The site on this target, a bacterial Activator of Hsp90 ATPase homologue 1/2-like C-terminal domain-containing protein, posed a mixed chemical problem. Its strands placed greasy side chains beside charged lysines, while its loops offered prolines, histidines and backbone groups. A binder had to cover the nonpolar patches without stranding polar atoms away from water.

Target sequence: MTTIHHQVPIHAPVENVYEAISTAQGIGTWWDKQIAVKTDLGLVLVHNPGPEHGAVKMRVVERVPNTRVEWECISQHPRSSPASAWTGTRFMFDLTEADGNLERGRDTILDFRQTGYDEKSEFFESNRAAWGEVLGNLKRVVESNRSQGSAK

Starting binder, a helical miniprotein of 64 residues: MTEKQKEIAEDIKNTAMAIALEIQDILYNPAAEEKGYSEEVKETISLVKIFEKLLIEFEKELEQ

Structure prediction before any mutation:
Amino acid sequence: MTTIHHQVPIHAPVENVYEAISTAQGIGTWWDKQIAVKTDLGLVLVHNPGPEHGAVKMRVVERVPNTRVEWECISQHPRSSPASAWTGTRFMFDLTEADGNLERGRDTILDFRQTGYDEKSEFFESNRAAWGEVLGNLKRVVESNRSQGSAK
Amino acid sequence: MTEKQKEIAEDIKNTAMAIALEIQDILYNPAAEEKGYSEEVKETISLVKIFEKLLIEFEKELEQ
């Protein structure tokens, strides 16, 4: 068992980053379009990366405003799909405020972790790299909105 | 519609989409075949129950 870890400095206030990771609409700006389903297990985020993968389902384990989002992958996938290594893993987004530049802008440090990953999986490195790219999209989207939001 | 009515309608739409994705997995996802489809059918039944409950709630909200 191992952890995929990315630490991403984001030049935007923590509340902007939190909005982007805590709602289906927000997540869809930097990752796949999400369907939010209220189920007996609680809130489940569903997206469809294609028929060769099957629908990905993330149970929202926890949302702590401006601080933390946690998901659990509860879906099953074909062995040929990189998503087959996701079942049962936990996804943790932890946010810490940081001082920005000398103009006193606020920044965010995002600590992303996917825990419970099988380090022997043939998909480990490609999944690690893919999350780096996806989190780069998150950074770009949120930093772009900071400029637009600052304009009022 | 009121904001409450719109929220329930959105939940109905999302639940219907989730049901369709369960059926898509039954049709096209080899992992479902490997496990005999029982999990997908069970999940679909659960979603249909949620869907019915939301429709009943929506009907009640429309009476107001």

Nothing was measured in the lab; every structure and outcome was computed. Each variant was compared with its parent, the best design up to that point.

## Variant 1: M17Q

The binder's Met17, in helix 1, lay against target Ile35. The model estimated that M17Q left binding about unchanged. Glutamine kept the contact, suggesting that a flexible polar chain could also cover this spot.

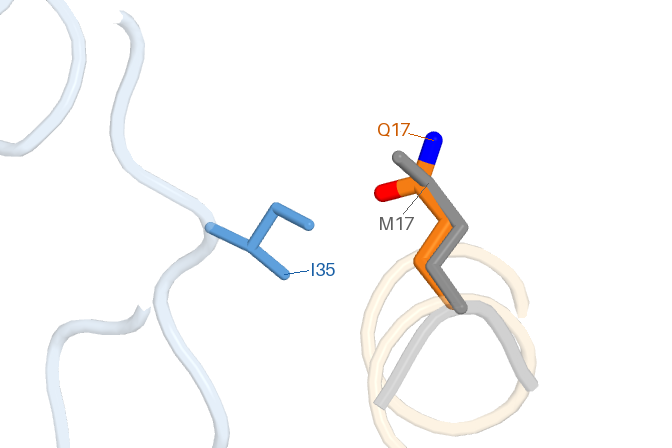
M17Q beside target Ile35, with the old side chain gray, the new one orange and target residues blue. Throughout, dashed lines are the polar contacts of just the one model drawn; the text counts only contacts that most of the models share.

## Variant 2: D25E

Asp25, in helix 1, hydrogen-bonded to the backbone of target Ala55. In a word, the prediction for D25E was worse. Glutamate kept that bond and touched Gly54, and binder Glu7 paired with target Lys38, but binder Leu21 lost target Asn48 and Ala55. The extra methylene may have disturbed the neighboring packing.

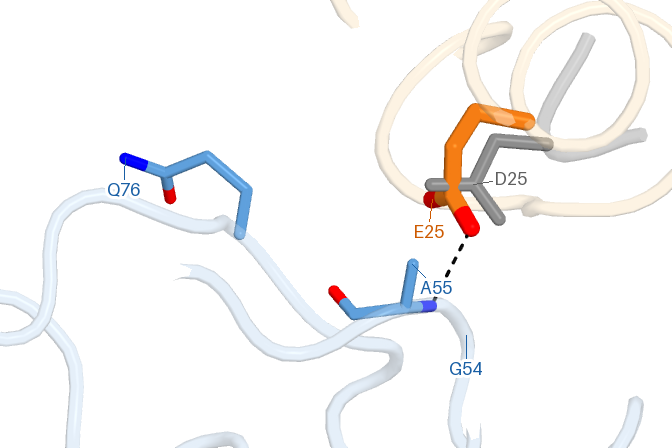
D25E with target Gly54, Ala55 and Gln76.

## Variant 3: S46D and I50D

In helix 3, Ser46 grazed target Asp40 and Ile50 rested on target Thr39. This variant was predicted to bind less tightly than the parent. The model could not place it reliably. Two carboxylates near Asp40 may have been repelled, and one replaced a nonpolar contact.

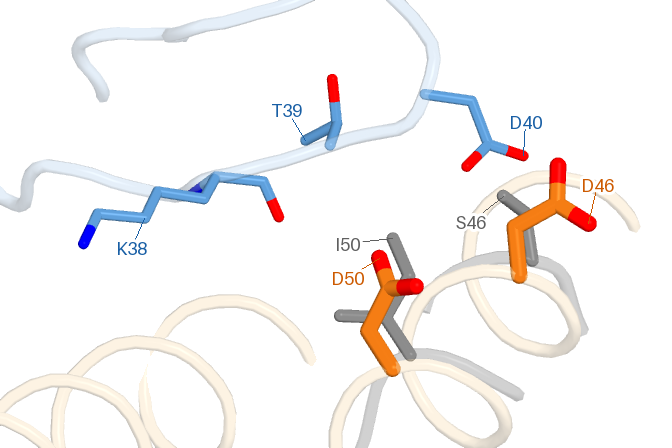
S46D and I50D near target Lys38, Thr39 and Asp40.

## Variant 4: E34A

Glu34, in helix 2, formed a salt bridge with target Arg79. With E34A, predicted binding was comparable. Alanine made no lasting contact, so the bridge probably contributed little, as is common when water competes for both charges.

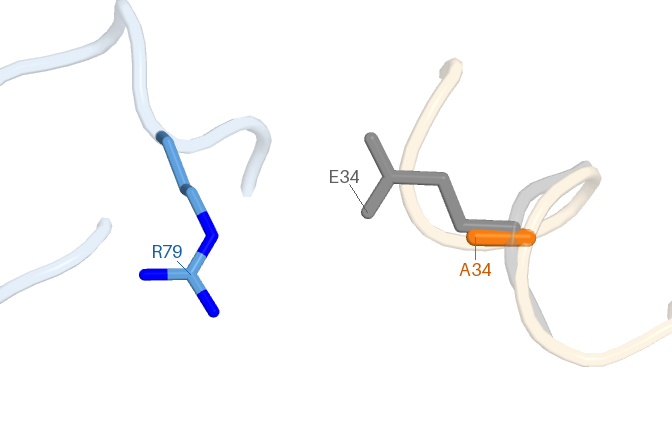
E34A with target Arg79.

## Variant 5: L21V and E22K

In helix 1, Leu21 touched target Asn48 and Ala55, while Glu22 paired with target Lys57. The model estimated that these changes diminished binding, and it found no dependable arrangement. Valine's shorter reach, repulsion between lysines, or both could have been responsible.

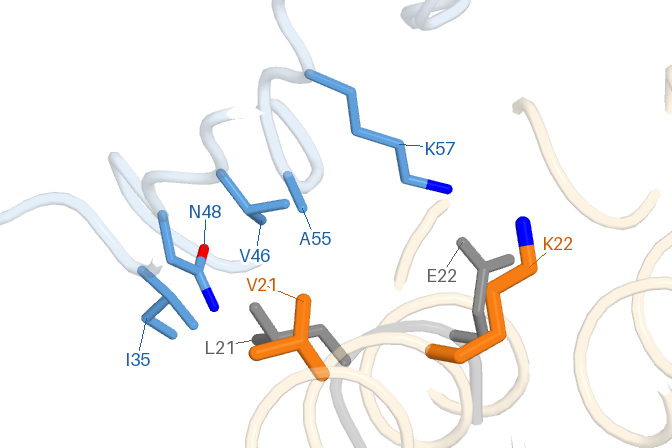
L21V and E22K near target Asn48, Ala55 and Lys57.

## Variant 6: D11E and D25Y

Asp11, in helix 1, formed a salt bridge with target Lys38, and Asp25 bonded to target Ala55. The computed verdict was neutral. Glu11 kept the bridge, while Tyr25 traded the hydrogen bond for packing on target His53 and Gly54. Binder Glu43 gained a bridge to Lys57, but contacts with target Val37, His77 and Pro78 were lost. Gains and losses may have canceled.

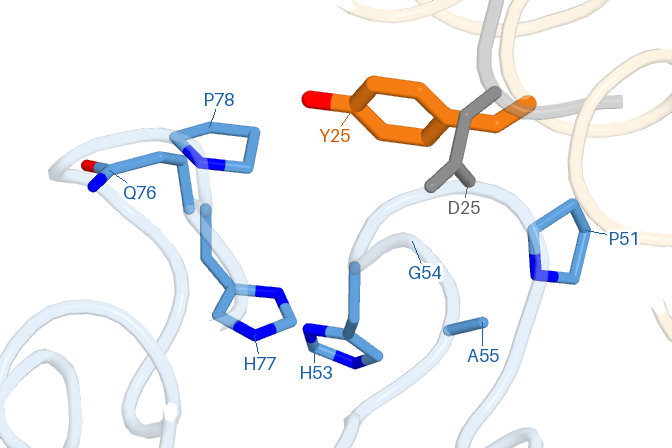
D25Y with target His53, Gly54, Ala55 and nearby loop residues.

## Variant 7: P30F

Pro30, at the start of helix 2, sat against target Pro78. The P30F variant was predicted to bind more tightly, and it became the parent. Phenylalanine itself held no steady contact. Binder Asp25 and Tyr28 gained target Gly54 and Glu52, respectively, while some contacts with Val37, His77 and Pro78 disappeared. The binder may have settled differently, but the contacts did not clearly explain the gain.

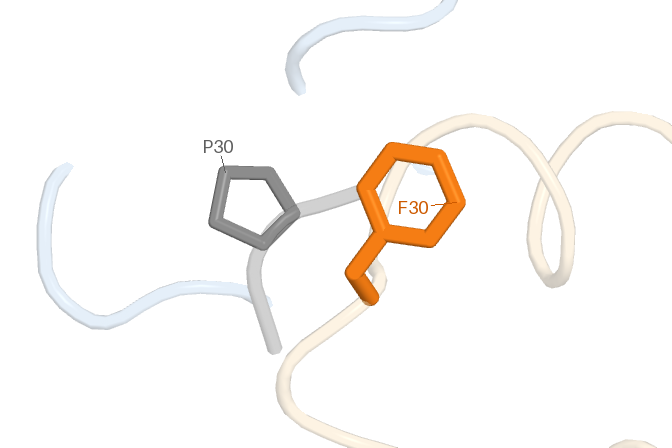
P30F, with the old binder laid onto the new pose and no target residue close enough to draw.

## Variant 8: E7L

Glu7, early in helix 1, had no lasting target contact. With E7L, binding was expected to be similar. Leucine found no partner either, so its hydrophobic surface probably went unused.

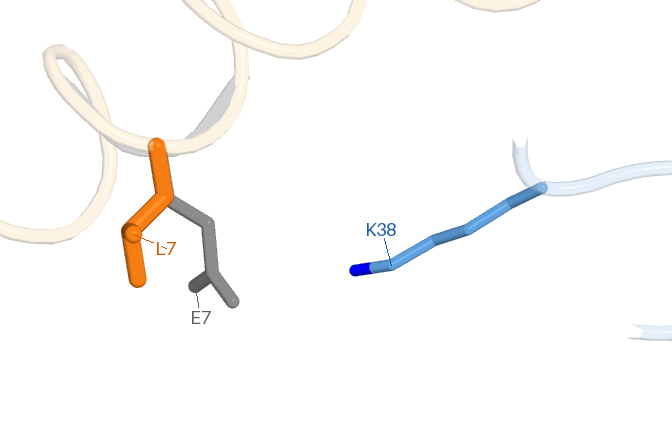
E7L with target Lys38.

## Variant 9: E43K and K60I

In helix 3, Glu43 formed a salt bridge with target Lys57, while Lys60 made no regular contact. The model estimated that this pair sharply diminished binding, and the binder's placement became uncertain. Positive charge facing Lys57 was the likelier cause, though neither change was tried alone.

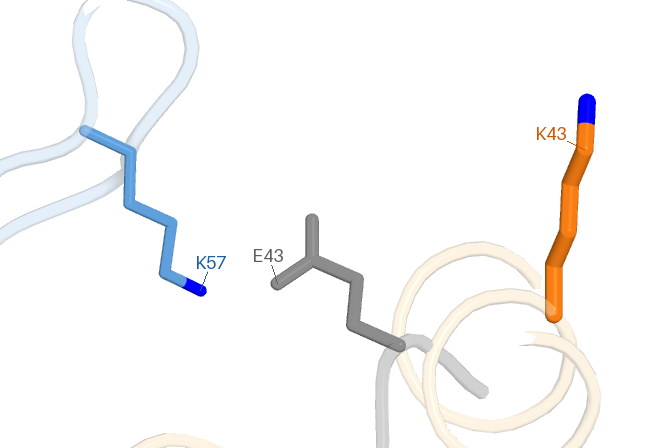
E43K near target Lys57, with the variant laid onto the earlier design's pose.

## Variant 10: E22V and Y28W

Glu22 paired with target Lys57, and binder Tyr28 lay on target Pro51 and Glu52. The prediction came out worse. Trp28 kept both contacts and hydrogen-bonded to Pro51's backbone, but Val22 only brushed Lys57, which binder Glu43 now touched, and binder Leu21 lost target Ala55. Losing the salt bridge plausibly outweighed anything tryptophan added.

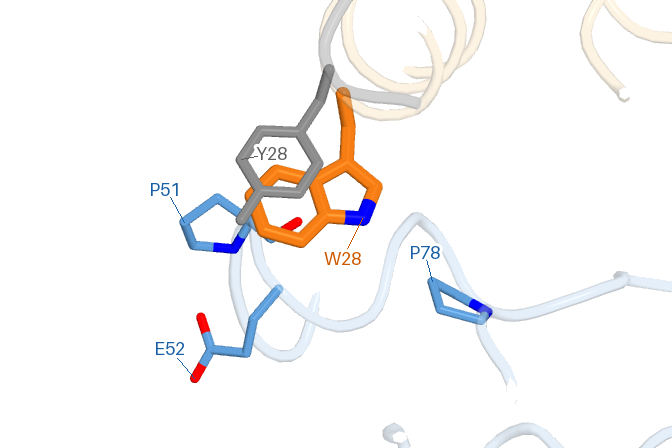
Y28W with target Pro51, Glu52 and Pro78.

## Variant 11: Q24K and D25E

Gln24, in helix 1, skimmed target Asn48 and Pro51, while Asp25 touched Gly54 and bonded to Ala55. This variant was expected to bind less tightly than the parent. Lys24 held no contact, Glu25 lost the hydrogen bond, and binder Leu21 exchanged target Ala55 for Ile35. As in variant 2, the longer acid may have fitted poorly, although lysine could have shared the blame.

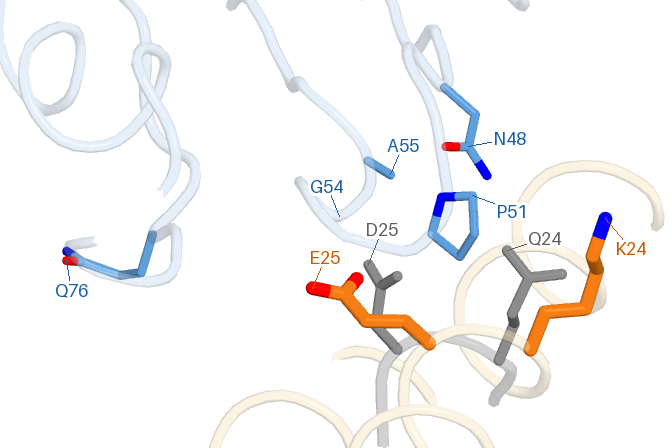
Q24K and D25E near target Asn48, Pro51, Gly54 and Ala55.

## Variant 12: N14Y

Asn14, in helix 1, touched target Ile35 and hydrogen-bonded to the backbone of Ala36. With N14Y, predicted binding was far poorer. No trustworthy complex emerged. A small amide suits a strand's exposed backbone, and the bulky ring probably could neither fit there nor reproduce the bond.

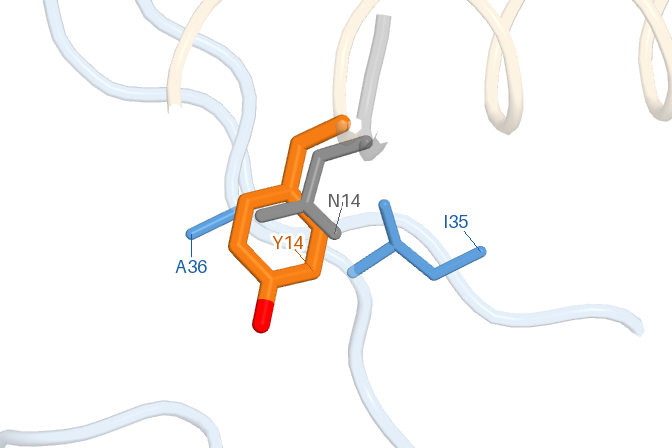
N14Y with target Ile35 and Ala36.

## Variant 13: D25L

Asp25 lay on target Gly54 and bonded to Ala55's backbone. The model estimated that D25L weakened binding. Leucine kept Gly54 but could not hydrogen-bond. That loss likely mattered, and leucine lacked the additional His53 contact that may have compensated with tyrosine.

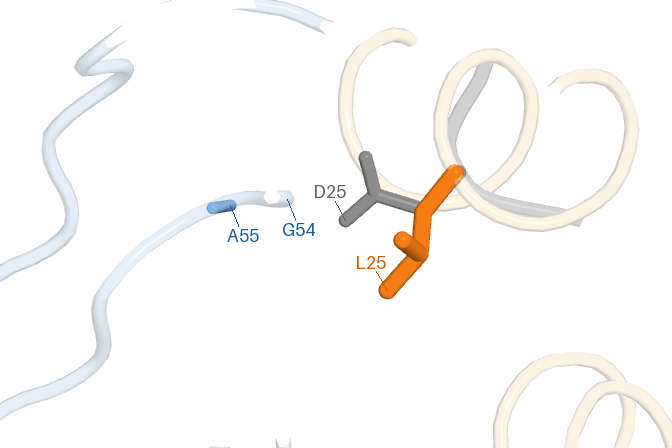
D25L with target Gly54 and Ala55.

## Variant 14: K35F and E40Y

Neither Lys35, in helix 2, nor Glu40, in helix 3, touched the target consistently. In a word, the prediction was better, and both changes were carried forward. Phe35 settled against target Gln76, which Tyr40 grazed. Binder Ala31 regained target His77, while Tyr28 lost Pro51 and Glu52. The rings may have extended the interface along this loop, but their separate contributions were unknown.

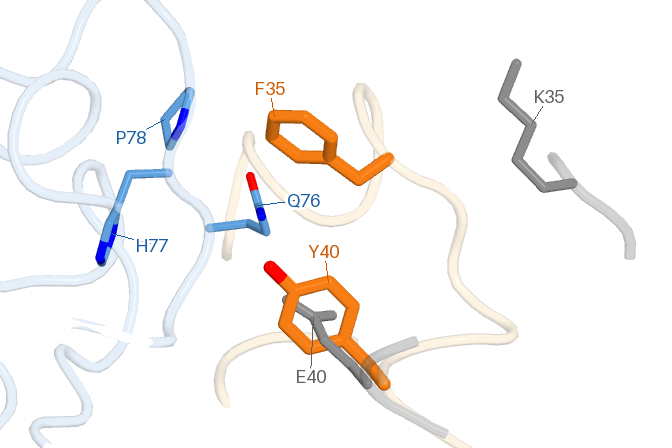
K35F and E40Y near target Gln76, His77 and Pro78, with the old binder laid onto the new pose.

## Variant 15: M17I and L47P

Met17 covered target Ile35, and Leu47, in helix 3, brushed target Val37. This variant was predicted to bind much less tightly, with no reliable docking. Proline lacks the backbone NH that a helix needs and probably disrupted helix 3, though branched isoleucine may also have fitted badly.

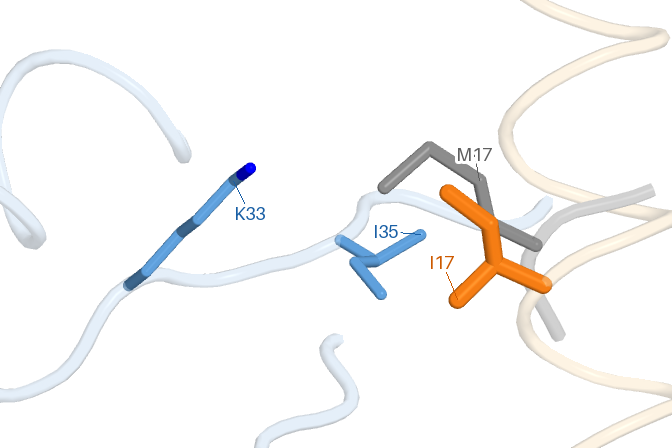
M17I with target Lys33 and Ile35.

## Variant 16: N29M and A31F

Asn29, in the loop after helix 1, touched target Gly54, and Ala31 nestled against target His77 and Pro78. With these changes, modeled binding was poorer. Neither new side chain held a contact, and binder Phe35 lost Gln76. Binder Tyr40 bonded to Gln76's backbone and Glu43 paired with Lys57, apparently without compensating. The added bulk may have prevented a close approach.

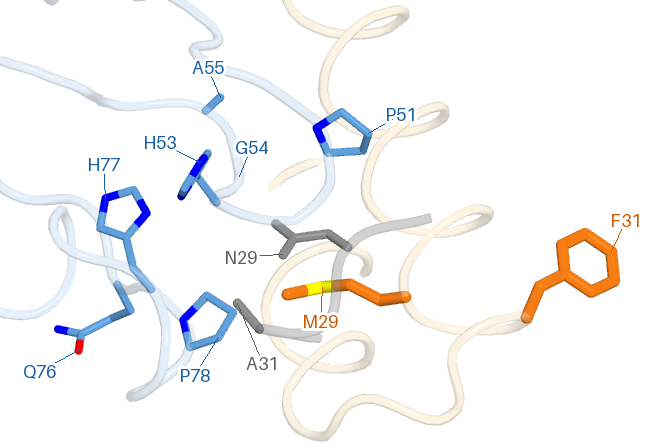
N29M and A31F near target Gly54, His77 and Pro78.

## Variant 17: N29S and F30P

Asn29 touched target Gly54, and in this parent Phe30 rested on target Pro78. The model estimated that the pair boosted binding, so both changes were kept. Ser29 hydrogen-bonded to target Pro51's backbone, the restored Pro30 packed against Pro78, and binder Asp25 gained a bond to target Asn48. These polar bonds may explain the gain. Since removing Pro30 had helped earlier, the preference there probably depended on its neighbors.

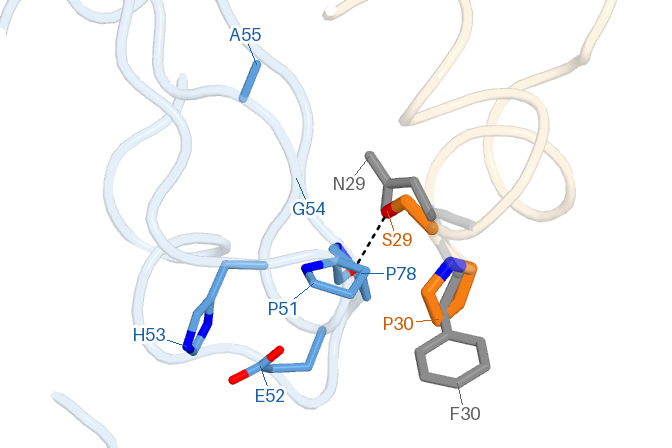
N29S and F30P near target Pro51, Gly54 and Pro78.

## Variant 18: V48I

Val48, in helix 3, had no persistent target contact. The computed verdict on V48I was neutral. Isoleucine made none either, so the extra carbon probably lay outside the interface.

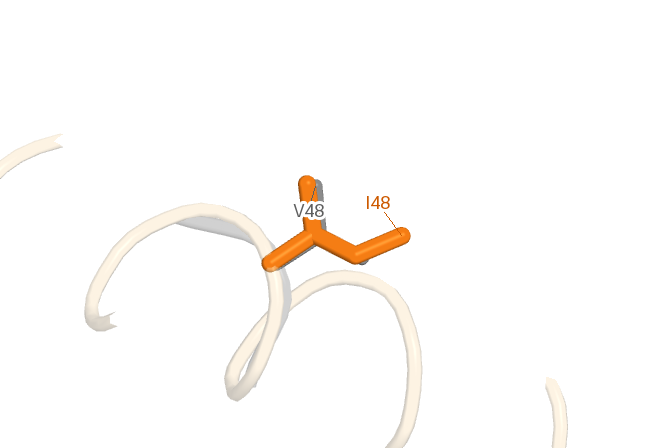
V48I, with no target residue close enough to draw.

## Variant 19: E34Y and E43N

Glu34 lightly touched target Pro78 and Arg79, and Glu43 grazed target Lys57. This variant was predicted to bind less tightly than the parent. Tyr34 and Asn43 still brushed Arg79 and Lys57, so contacts explained little. Removing two acids near basic residues may have weakened attraction, although Glu34 alone had seemed dispensable earlier.

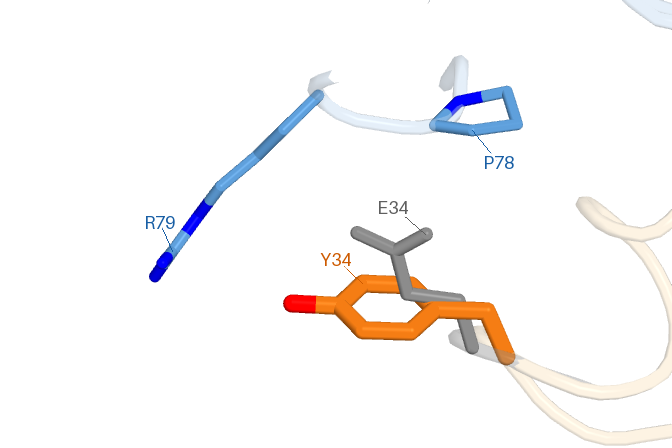
E34Y with target Pro78 and Arg79.

## What the predictions favored

Variant 17 was the best design, with a confidently modeled interface and predicted binding far better than the start's. Its net changes were N29S, K35F and E40Y.

Final sequence: MTEKQKEIAEDIKNTAMAIALEIQDILYSPAAEEFGYSEYVKETISLVKIFEKLLIEFEKELEQ

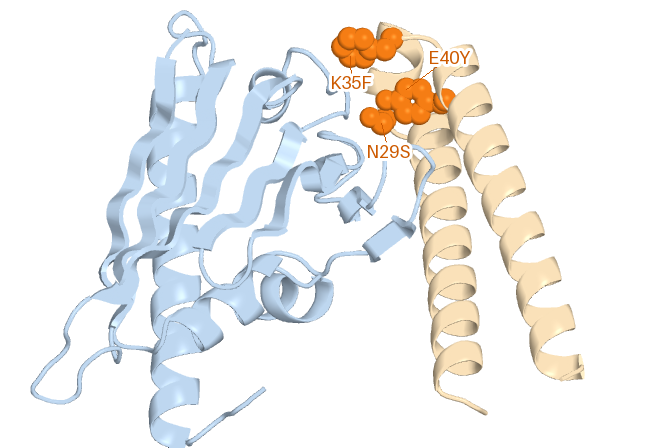
The final complex, with the target pale blue, the binder pale orange and side chains differing from the start as orange spheres.

The predictions favored keeping helix 1's small polar anchors: Asn14 at target Ala36's backbone, and Asp25 at target Asn48 and Ala55. They also favored acids facing the target's lysines, at binder position 11 for Lys38 and positions 22 and probably 43 for Lys57. Binder Met17, Leu21 and Ile50 supplied packing on target Ile35, Asn48 and Thr39, with glutamine tolerated at 17.

At the target's loops, the favored combination was binder Ser29 bonding to Pro51, compact Pro30 and Ala31 against Pro78, and Phe35 on Gln76 and His77, accompanied by Tyr40. Predicted binding suffered with a bulky ring at 14 and with glutamate or leucine at 25. Paired changes argued, less directly, for avoiding lysines facing Lys57, acids near target Asp40, bulk at 29 and 31, and proline within helix 3.